The target is an FAD-binding oxidoreductase from Chryseobacterium, possibly just one domain of it.

Target sequence: MNSFYKLKTVKVQKDTSDAVNVAVEIPEELKDKFRFKQGQYLNFRMMIDGNEERRSYSICNAPSEKSNTLEVLVKLLEGGKVSGYFNEHLHMDEILEVMPPMGGLTHLITRQT

Starting nanobody, numbered sequentially along the chain: QVKLEESGGGLVQAGRSLRLSCAASEHLSSLYQMGWFRQAPGKERESVAVILIDDGFTSYADSVKGRFTISRDNAKKTLYLQMNSLKPEDTAVYYCAAHSKTGYGWGSWGQGTQVTVSS

Structure prediction before any mutation:
Amino acid sequence: MNSFYKLKTVKVQKDTSDAVNVAVEIPEELKDKFRFKQGQYLNFRMMIDGNEERRSYSICNAPSEKSNTLEVLVKLLEGGKVSGYFNEHLHMDEILEVMPPMGGLTHLITRQT
Amino acid sequence: QVKLEESGGGLVQAGRSLRLSCAASEHLSSLYQMGWFRQAPGKERESVAVILIDDGFTSYADSVKGRFTISRDNAKKTLYLQMNSLKPEDTAVYYCAAHSKTGYGWGSWGQGTQVTVSS
Repeated sequence: MNSFYKLKTVKVQKDTSDAVNVAVEIPEELKDKFRFKQGQYLNFRMMIDGNEERRSYSICNAPSEKSNTLEVLVKLLEGGKVSGYFNEHLHMDEILEVMPPMGGLTHLITRQT
Repeated sequence: QVKLEESGGGLVQAGRSLRLSCAASEHLSSLYQMGWFRQAPGKERESVAVILIDDGFTSYADSVKGRFTISRDNAKKTLYLQMNSLKPEDTAVYYCAAHSKTGYGWGSWGQGTQVTVSS
């Protein structure tokens, strides 16, 4: 069903003392696969301490046909393996394994006040 | 803990090439990824190139893409950086680094090799 693609990290920027804004570049051949809607999330996988770890983070940049990046905000969680890596160890140009955007806000969109 | 030792740095004129080598103390298959980083005087250390060991996938900083090539030779336990069309702004100490499959991030670093590019 879903595959992880290797994407280059093009932004690692502290947003607050406990969060980091991370962006991955979407190469032209993957633009259709990584087209997204507001409210979707990205699934990441990485090897940490000999184990595969998977985490999801909401996409935080606005959808645009001109955009070639997807951005997530990763809050540092106490004891969080992946959030700790993103906040404290991730380097520019590192290769992240990322699944195409998933989820949505369908049930959130239908919520009425 | 893998030990890494860089070689091949030196003084070179702009427009010429150098090849850096990084000898690892163990088989590269124990590593998830390896990379070259550099630090120029007064600047933060930055990534240059990264390779995933098992499948050979590579990534490059925009400033070196098309000029530098990262590669490895598993039989020789060696990582390489071919640096072509060198520019004065490539002047830096170049470090080899590794992320072990059993480690947390970039846990192993060489001592660095100086590359100086004169115009």

All structures and binding effects here are computed from modelled interfaces, and none is measured.

The first variant swaps binder Phe57 to Thr in CDR2, and it may well bind the target more tightly than the starting design, according to the prediction. Phe57 rests against target Lys6 and Ile95, and the smaller threonine reaches the same residues. The contacts do not explain the gain, though they suggest that an aromatic ring is unnecessary here. This variant becomes the running best.

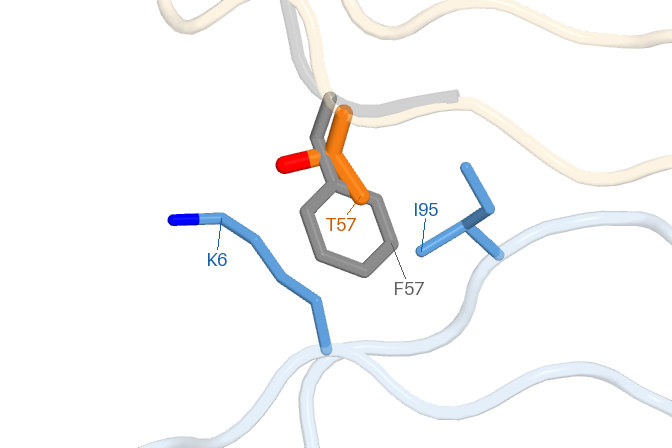
Phe57 to Thr beside target Lys6 and Ile95, with the old side chain gray, the new one orange and target residues blue. Here and below, any dashes link polar atoms that lie close in one sampled model; the discussion ignores those that don't recur across predictions.

For binding to the target, swapping Leu52 to Phe in CDR2 together with Ser100 to Glu in CDR3 is predicted to be beneficial. Leu52 lies against target Lys6 and Ile95, and the broader phenylalanine also reaches Glu97. Position 100 makes no lasting contact as either residue. Elsewhere, binder Tyr32 picks up target Met46, and binder Gln33 moves from target Glu94 to Ile95, touching it and hydrogen bonding to its backbone. Fuller coverage of this patch may help, but neither swap is tested alone. Both are carried forward.

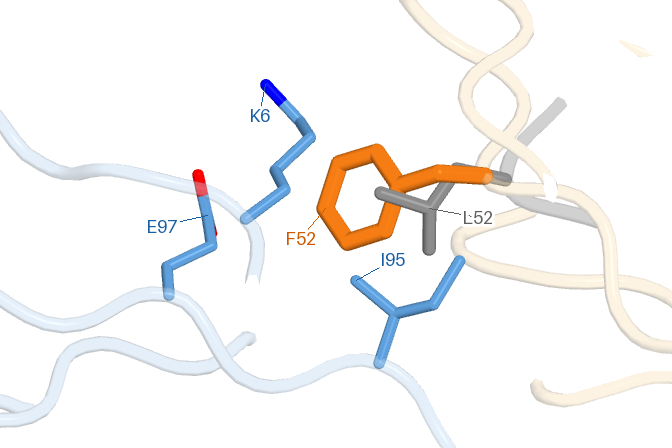
Leu52 to Phe, with target Lys6, Ile95 and Glu97.

Incorporating Thr102 to Ser in CDR3 is not expected to alter affinity appreciably. Both residues only graze the target loop at Asp49 and Gly50, so the threonine's methyl group probably contributes little. The running best keeps Thr102.

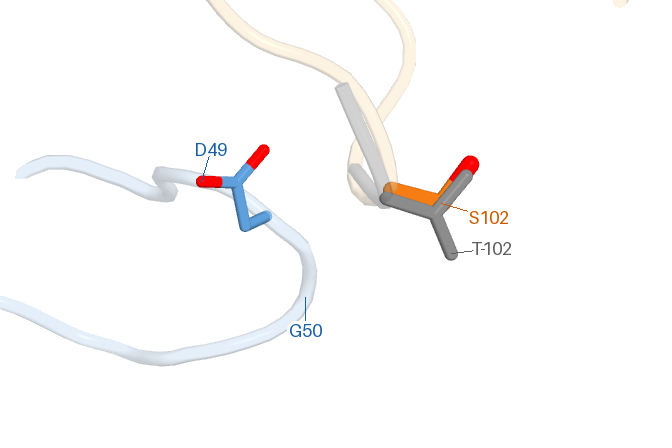
Thr102 to Ser near target Asp49 and Gly50.

The computed outcome of Gly103 to Lys, also in CDR3, is essentially no change in engagement of the target. Gly103 forms a backbone-to-backbone hydrogen bond with target Asp49. Lysine preserves it, and the backbone of binder Tyr104 gains a hydrogen bond to Asp49 as well. The new positive charge forms no salt bridge, which suggests that the main chain does the work here. Gly103 stays.

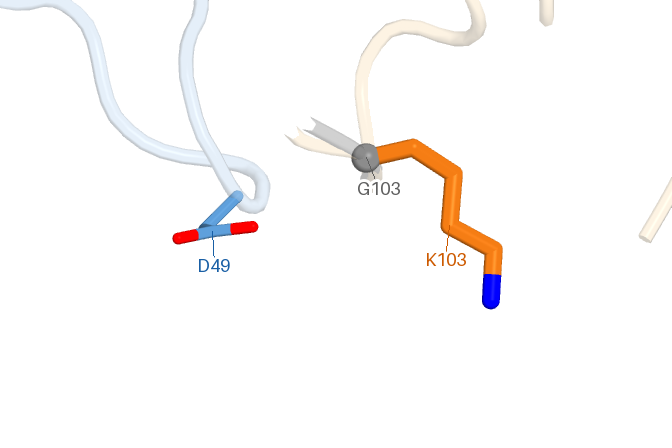
Gly103 to Lys beside target Asp49.

With Gly103 swapped to Pro, the binder is predicted to bind the target less readily. The backbone bond to target Asp49 disappears, leaving only a glancing contact. Proline has no amide hydrogen to donate and restricts the shape of the loop, and either could account for the loss. The neighbors rearrange too: binder Tyr104 takes over target Met46 and Met47 from Tyr32, and binder His99 trades its hydrogen bond to the target's Met47 backbone for one to Tyr85. The swap is dropped.

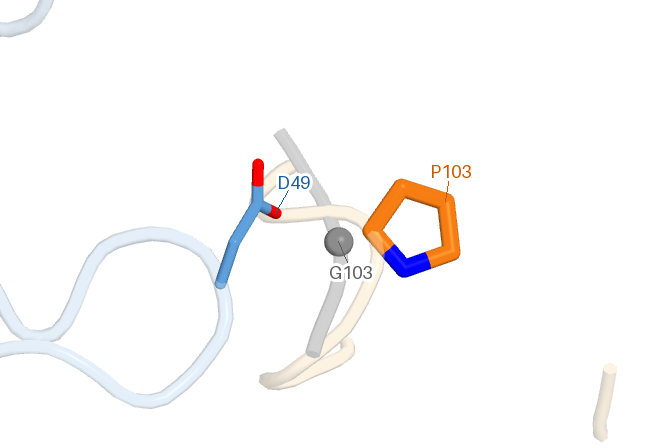
Gly103 to Pro beside target Asp49.

Predicted affinity for the Tyr32 to Met variant, in CDR1, stays about the same. Tyr32 leans on target Met46 and Met47 and hydrogen bonds to Glu97. Methionine retains only the Met47 contact, and binder His99 loses its bond to that residue's backbone. A flexible hydrophobic chain suits a methionine-rich surface, which may be why these losses cost so little. The running best keeps Tyr32.

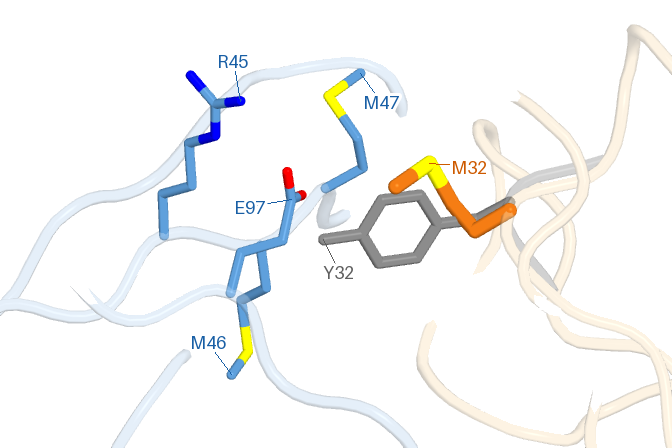
Tyr32 to Met, with target Arg45, Met46, Met47 and Glu97.

The variant combining Tyr32 to Met with Gln33 to Trp, both in CDR1, may well bind far less tightly than the running best, going by the prediction. It cannot be placed reliably on the target, so its contacts are unknown. Since Met32 alone is tolerated, the tryptophan is the likely cause, at least in this pairing. Gln33 sits against target Ile95 and hydrogen bonds to its backbone, and a bulky indole may not fit that space. Neither swap is kept.

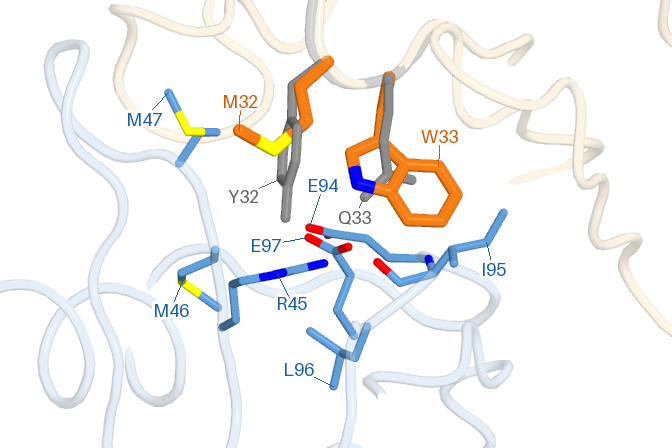
Tyr32 to Met and Gln33 to Trp overlaid on the earlier design's pose, with target Arg45, Met46, Met47 and Glu94 through Glu97.

For binding to the target, Tyr32 to Arg is predicted to be harmful. Arginine still touches target Met46 and Met47, replaces the hydrogen bond to Glu97 with a salt bridge, and bonds to the backbone of Arg45. Binder His99 again switches from the target's Met47 backbone to Tyr85. These contacts look favorable and do not explain the drop, although holding a charge against the methionines may be costly. Tyr32 stays.

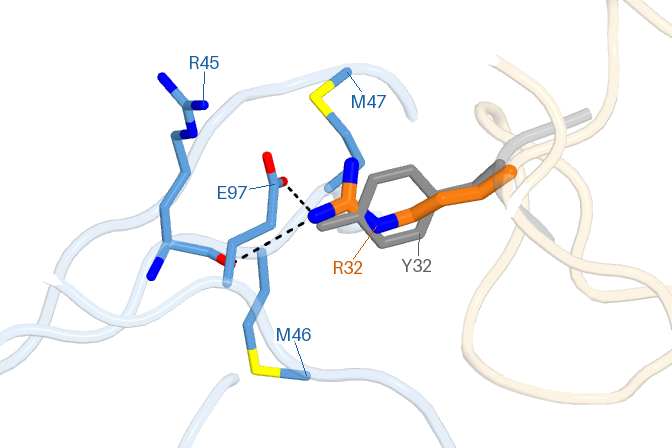
Tyr32 to Arg, with target Arg45, Met46, Met47 and Glu97.

Incorporating Tyr32 to Leu is expected to leave affinity roughly unchanged. Like methionine, leucine keeps target Met47 while giving up Met46 and Glu97, and binder His99 loses its bond to the Met47 backbone. Binder Asp54 no longer sits close to the like-charged target Glu97, which might offset some of this. An aliphatic side chain appears adequate here, but the running best is unchanged.

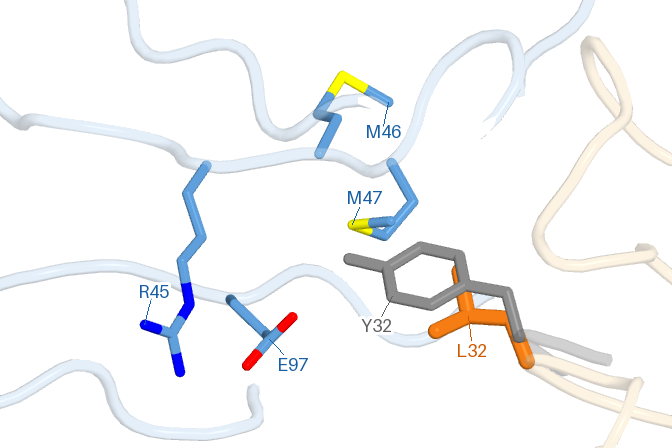
Tyr32 to Leu, with target Arg45, Met46, Met47 and Glu97.

The modelled outcome of Ser59 to Pro in CDR2 is a loss in engagement of the target. Ser59 touches target Ile95 and hydrogen bonds to the backbone of Asp93, whereas proline meets Lys6 and Ile95 without that bond. More widely, binder Gln33 lets go of target Ile95, and framework Phe37 leaves target His91. Binder Glu46, Asp55 and Asp62 also come close to target Asp93, Glu97 and Glu25, respectively. Proline seems to shift the binder into a pose with more charge repulsion, and it is not kept.

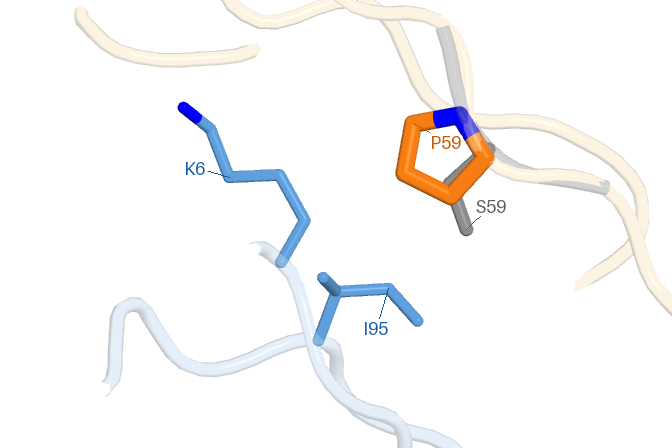
Ser59 to Pro with target Lys6 and Ile95, the old binder overlaid on the new pose.

With Gly103 swapped to Ser, the binder is predicted to bind the target much as before. As with lysine, the backbone bond to target Asp49 survives and binder Tyr104 adds its own. That such different side chains behave alike supports the idea that this position mainly supplies backbone. Gly103 remains.

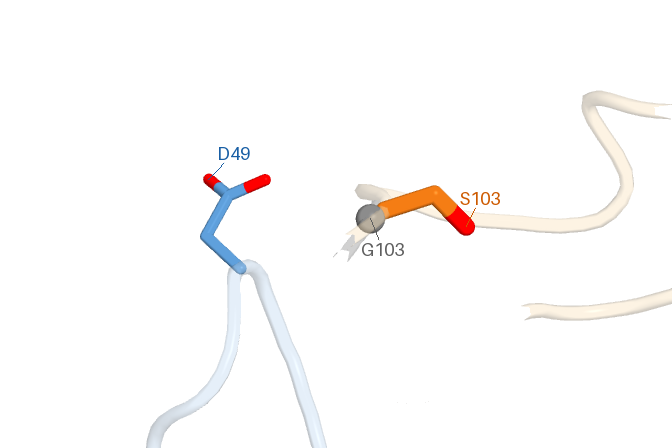
Gly103 to Ser beside target Asp49.

Predicted affinity for the Ser59 to Ala variant stays about level. Alanine cannot hydrogen bond to the backbone of target Asp93, but it holds on to Ile95 and also touches Lys8. The hydroxyl therefore looks dispensable, and its absence alone is unlikely to explain the proline result. The running best keeps Ser59.

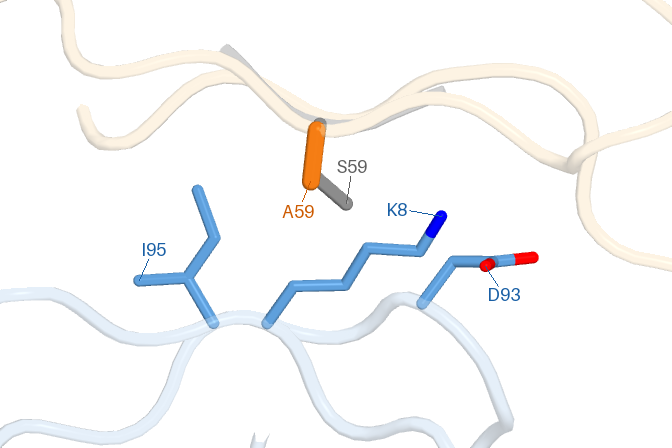
Ser59 to Ala, with target Lys8, Asp93 and Ile95.

Taken alone, the Tyr32 to Phe variant may well bind less tightly than the running best, as modelled. The ring still lies against target Met46 and Met47, but without a hydroxyl it cannot hydrogen bond to Glu97. That cannot be the whole explanation, because methionine and leucine lose the same bond at no clear cost. Perhaps a rigid ring needs its polar anchor, while aliphatic chains can adjust. Tyr32 stays.

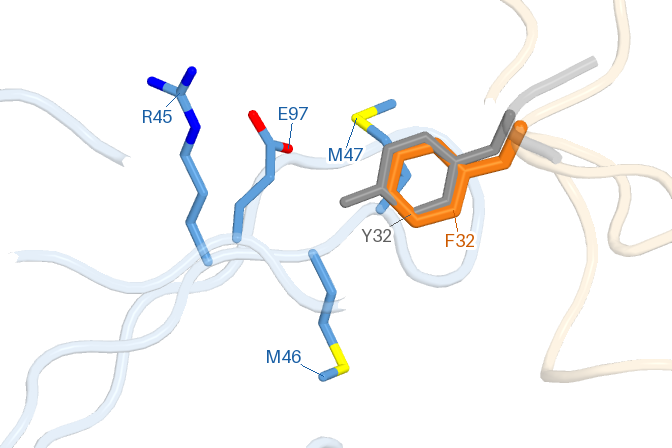
Tyr32 to Phe, with target Arg45, Met46, Met47 and Glu97.

For binding to the target, Asp54 to Asn in CDR2 together with Lys101 to His in CDR3 is predicted to be very harmful. Asp54 forms a salt bridge with target Lys6, while neutral asparagine only brushes it, though the repulsion from target Glu97 also goes. His101 preserves the backbone bond that Lys101 makes with target Gly50, and framework Ser47 fits less closely against target Asp93. The missing salt bridge is a plausible cause, but the two swaps cannot be separated. Both are dropped.

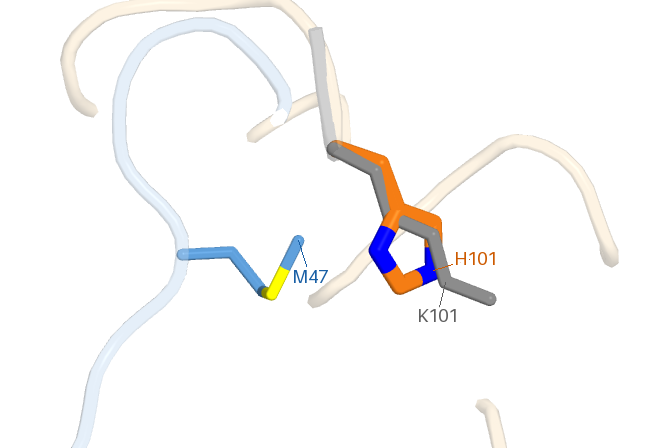
Lys101 to His, with target Met47.

Incorporating His99 to Tyr in CDR3 is expected to boost affinity. His99 rests on target Tyr85 and hydrogen bonds to the backbone of Met47. Tyrosine does both and also reaches Met46. Its larger ring probably fills this hydrophobic patch better while still offering a polar group to the backbone. This variant becomes the running best.

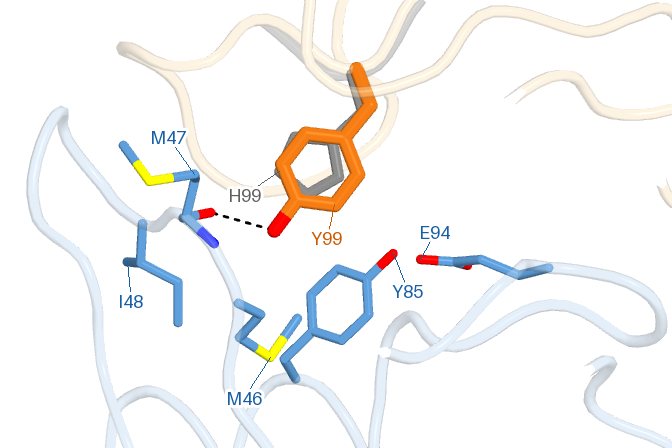
His99 to Tyr, with target Met46, Met47, Ile48, Tyr85 and Glu94.

The computed outcome of Tyr32 to Gln together with Ser59 to Glu is a large loss in engagement of the target. No dependable binding pose emerges, so there are no new contacts to read. Glutamine puts a polar group where tyrosine covers target Met46 and Met47, and glutamate brings a longer, negative side chain to a spot beside target Asp93. Either or both could be responsible, and neither is kept.

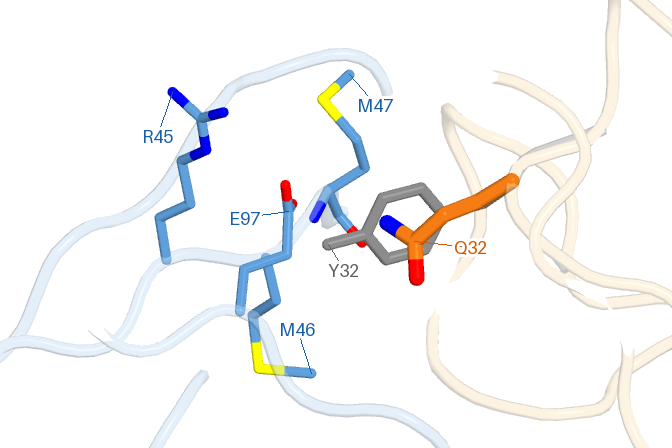
Tyr32 to Gln overlaid on the earlier design's pose, with target Arg45, Met46, Met47 and Glu97.

With Ser59 swapped to Gly, the binder is predicted to bind the target less readily. Serine touches target Lys8 and Ile95 and bonds to the Asp93 backbone, while glycine only skims Ile95. Binder Ala61 gains contact with target Asp93, but as with proline, binder Gln33 and Phe37 lose target Ile95 and His91. Since alanine is tolerated, a small side chain on an ordinary backbone seems to keep this face seated. Ser59 stays.

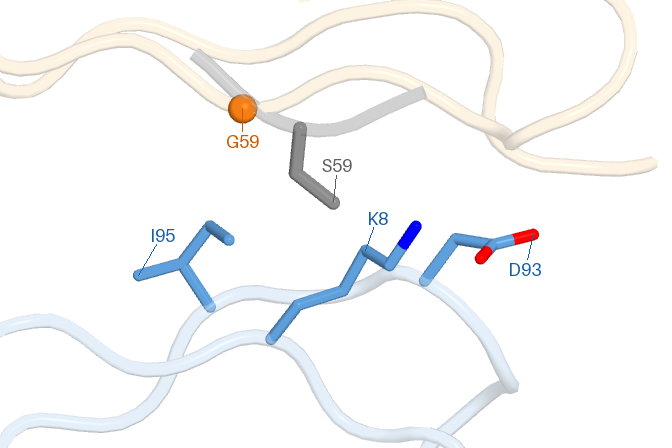
Ser59 to Gly, with target Lys8, Asp93 and Ile95.

The best design overall carries Leu52 to Phe, Phe57 to Thr, His99 to Tyr and Ser100 to Glu. It is predicted to bind far better than the starting nanobody, with a confidently modelled interface.

Final sequence: QVKLEESGGGLVQAGRSLRLSCAASEHLSSLYQMGWFRQAPGKERESVAVIFIDDGTTSYADSVKGRFTISRDNAKKTLYLQMNSLKPEDTAVYYCAAYEKTGYGWGSWGQGTQVTVSS

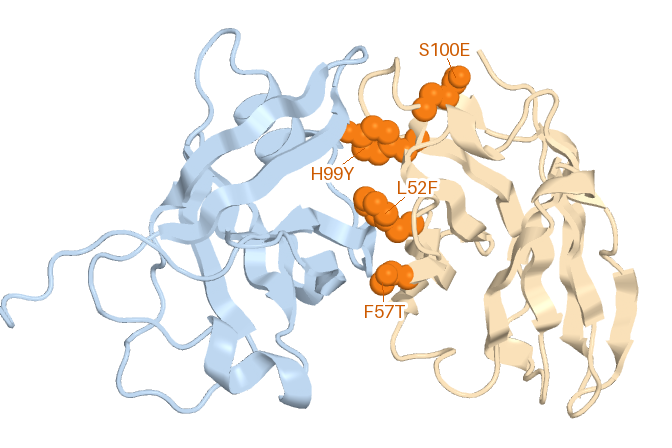
The final complex, with the target pale blue, the binder pale orange and the side chains that differ from the start as orange spheres.

Against this target, the predictions favor hydrophobic cover on two patches. At target Met46, Met47 and Tyr85, they favor tyrosine at binder position 99, and tyrosine, methionine or leucine at 32. Around target Lys6 and Ile95, they favor threonine over phenylalanine at 57, serine or alanine at 59, and keeping Gln33. Phe52 also covers this patch, though it is tested only alongside Glu100.

The modelled interface also uses salt bridges from binder Asp54 and Asp55 to target Lys6, and from Asp62 to Lys8. Binder Tyr104 lies against target Ile48, Tyr85 and His89, and Trp106 and Phe37 meet target His91. None of these residues is swapped on its own. Binder positions 101 and 103 pair with target Gly50 and Asp49 through the backbone, and glycine, serine and lysine all serve at 103.

The predictions disfavor proline at 103, proline or glycine at 59, and arginine or phenylalanine at 32. They strongly disfavor Trp33 with Met32, Asn54 with His101, and Gln32 with Glu59.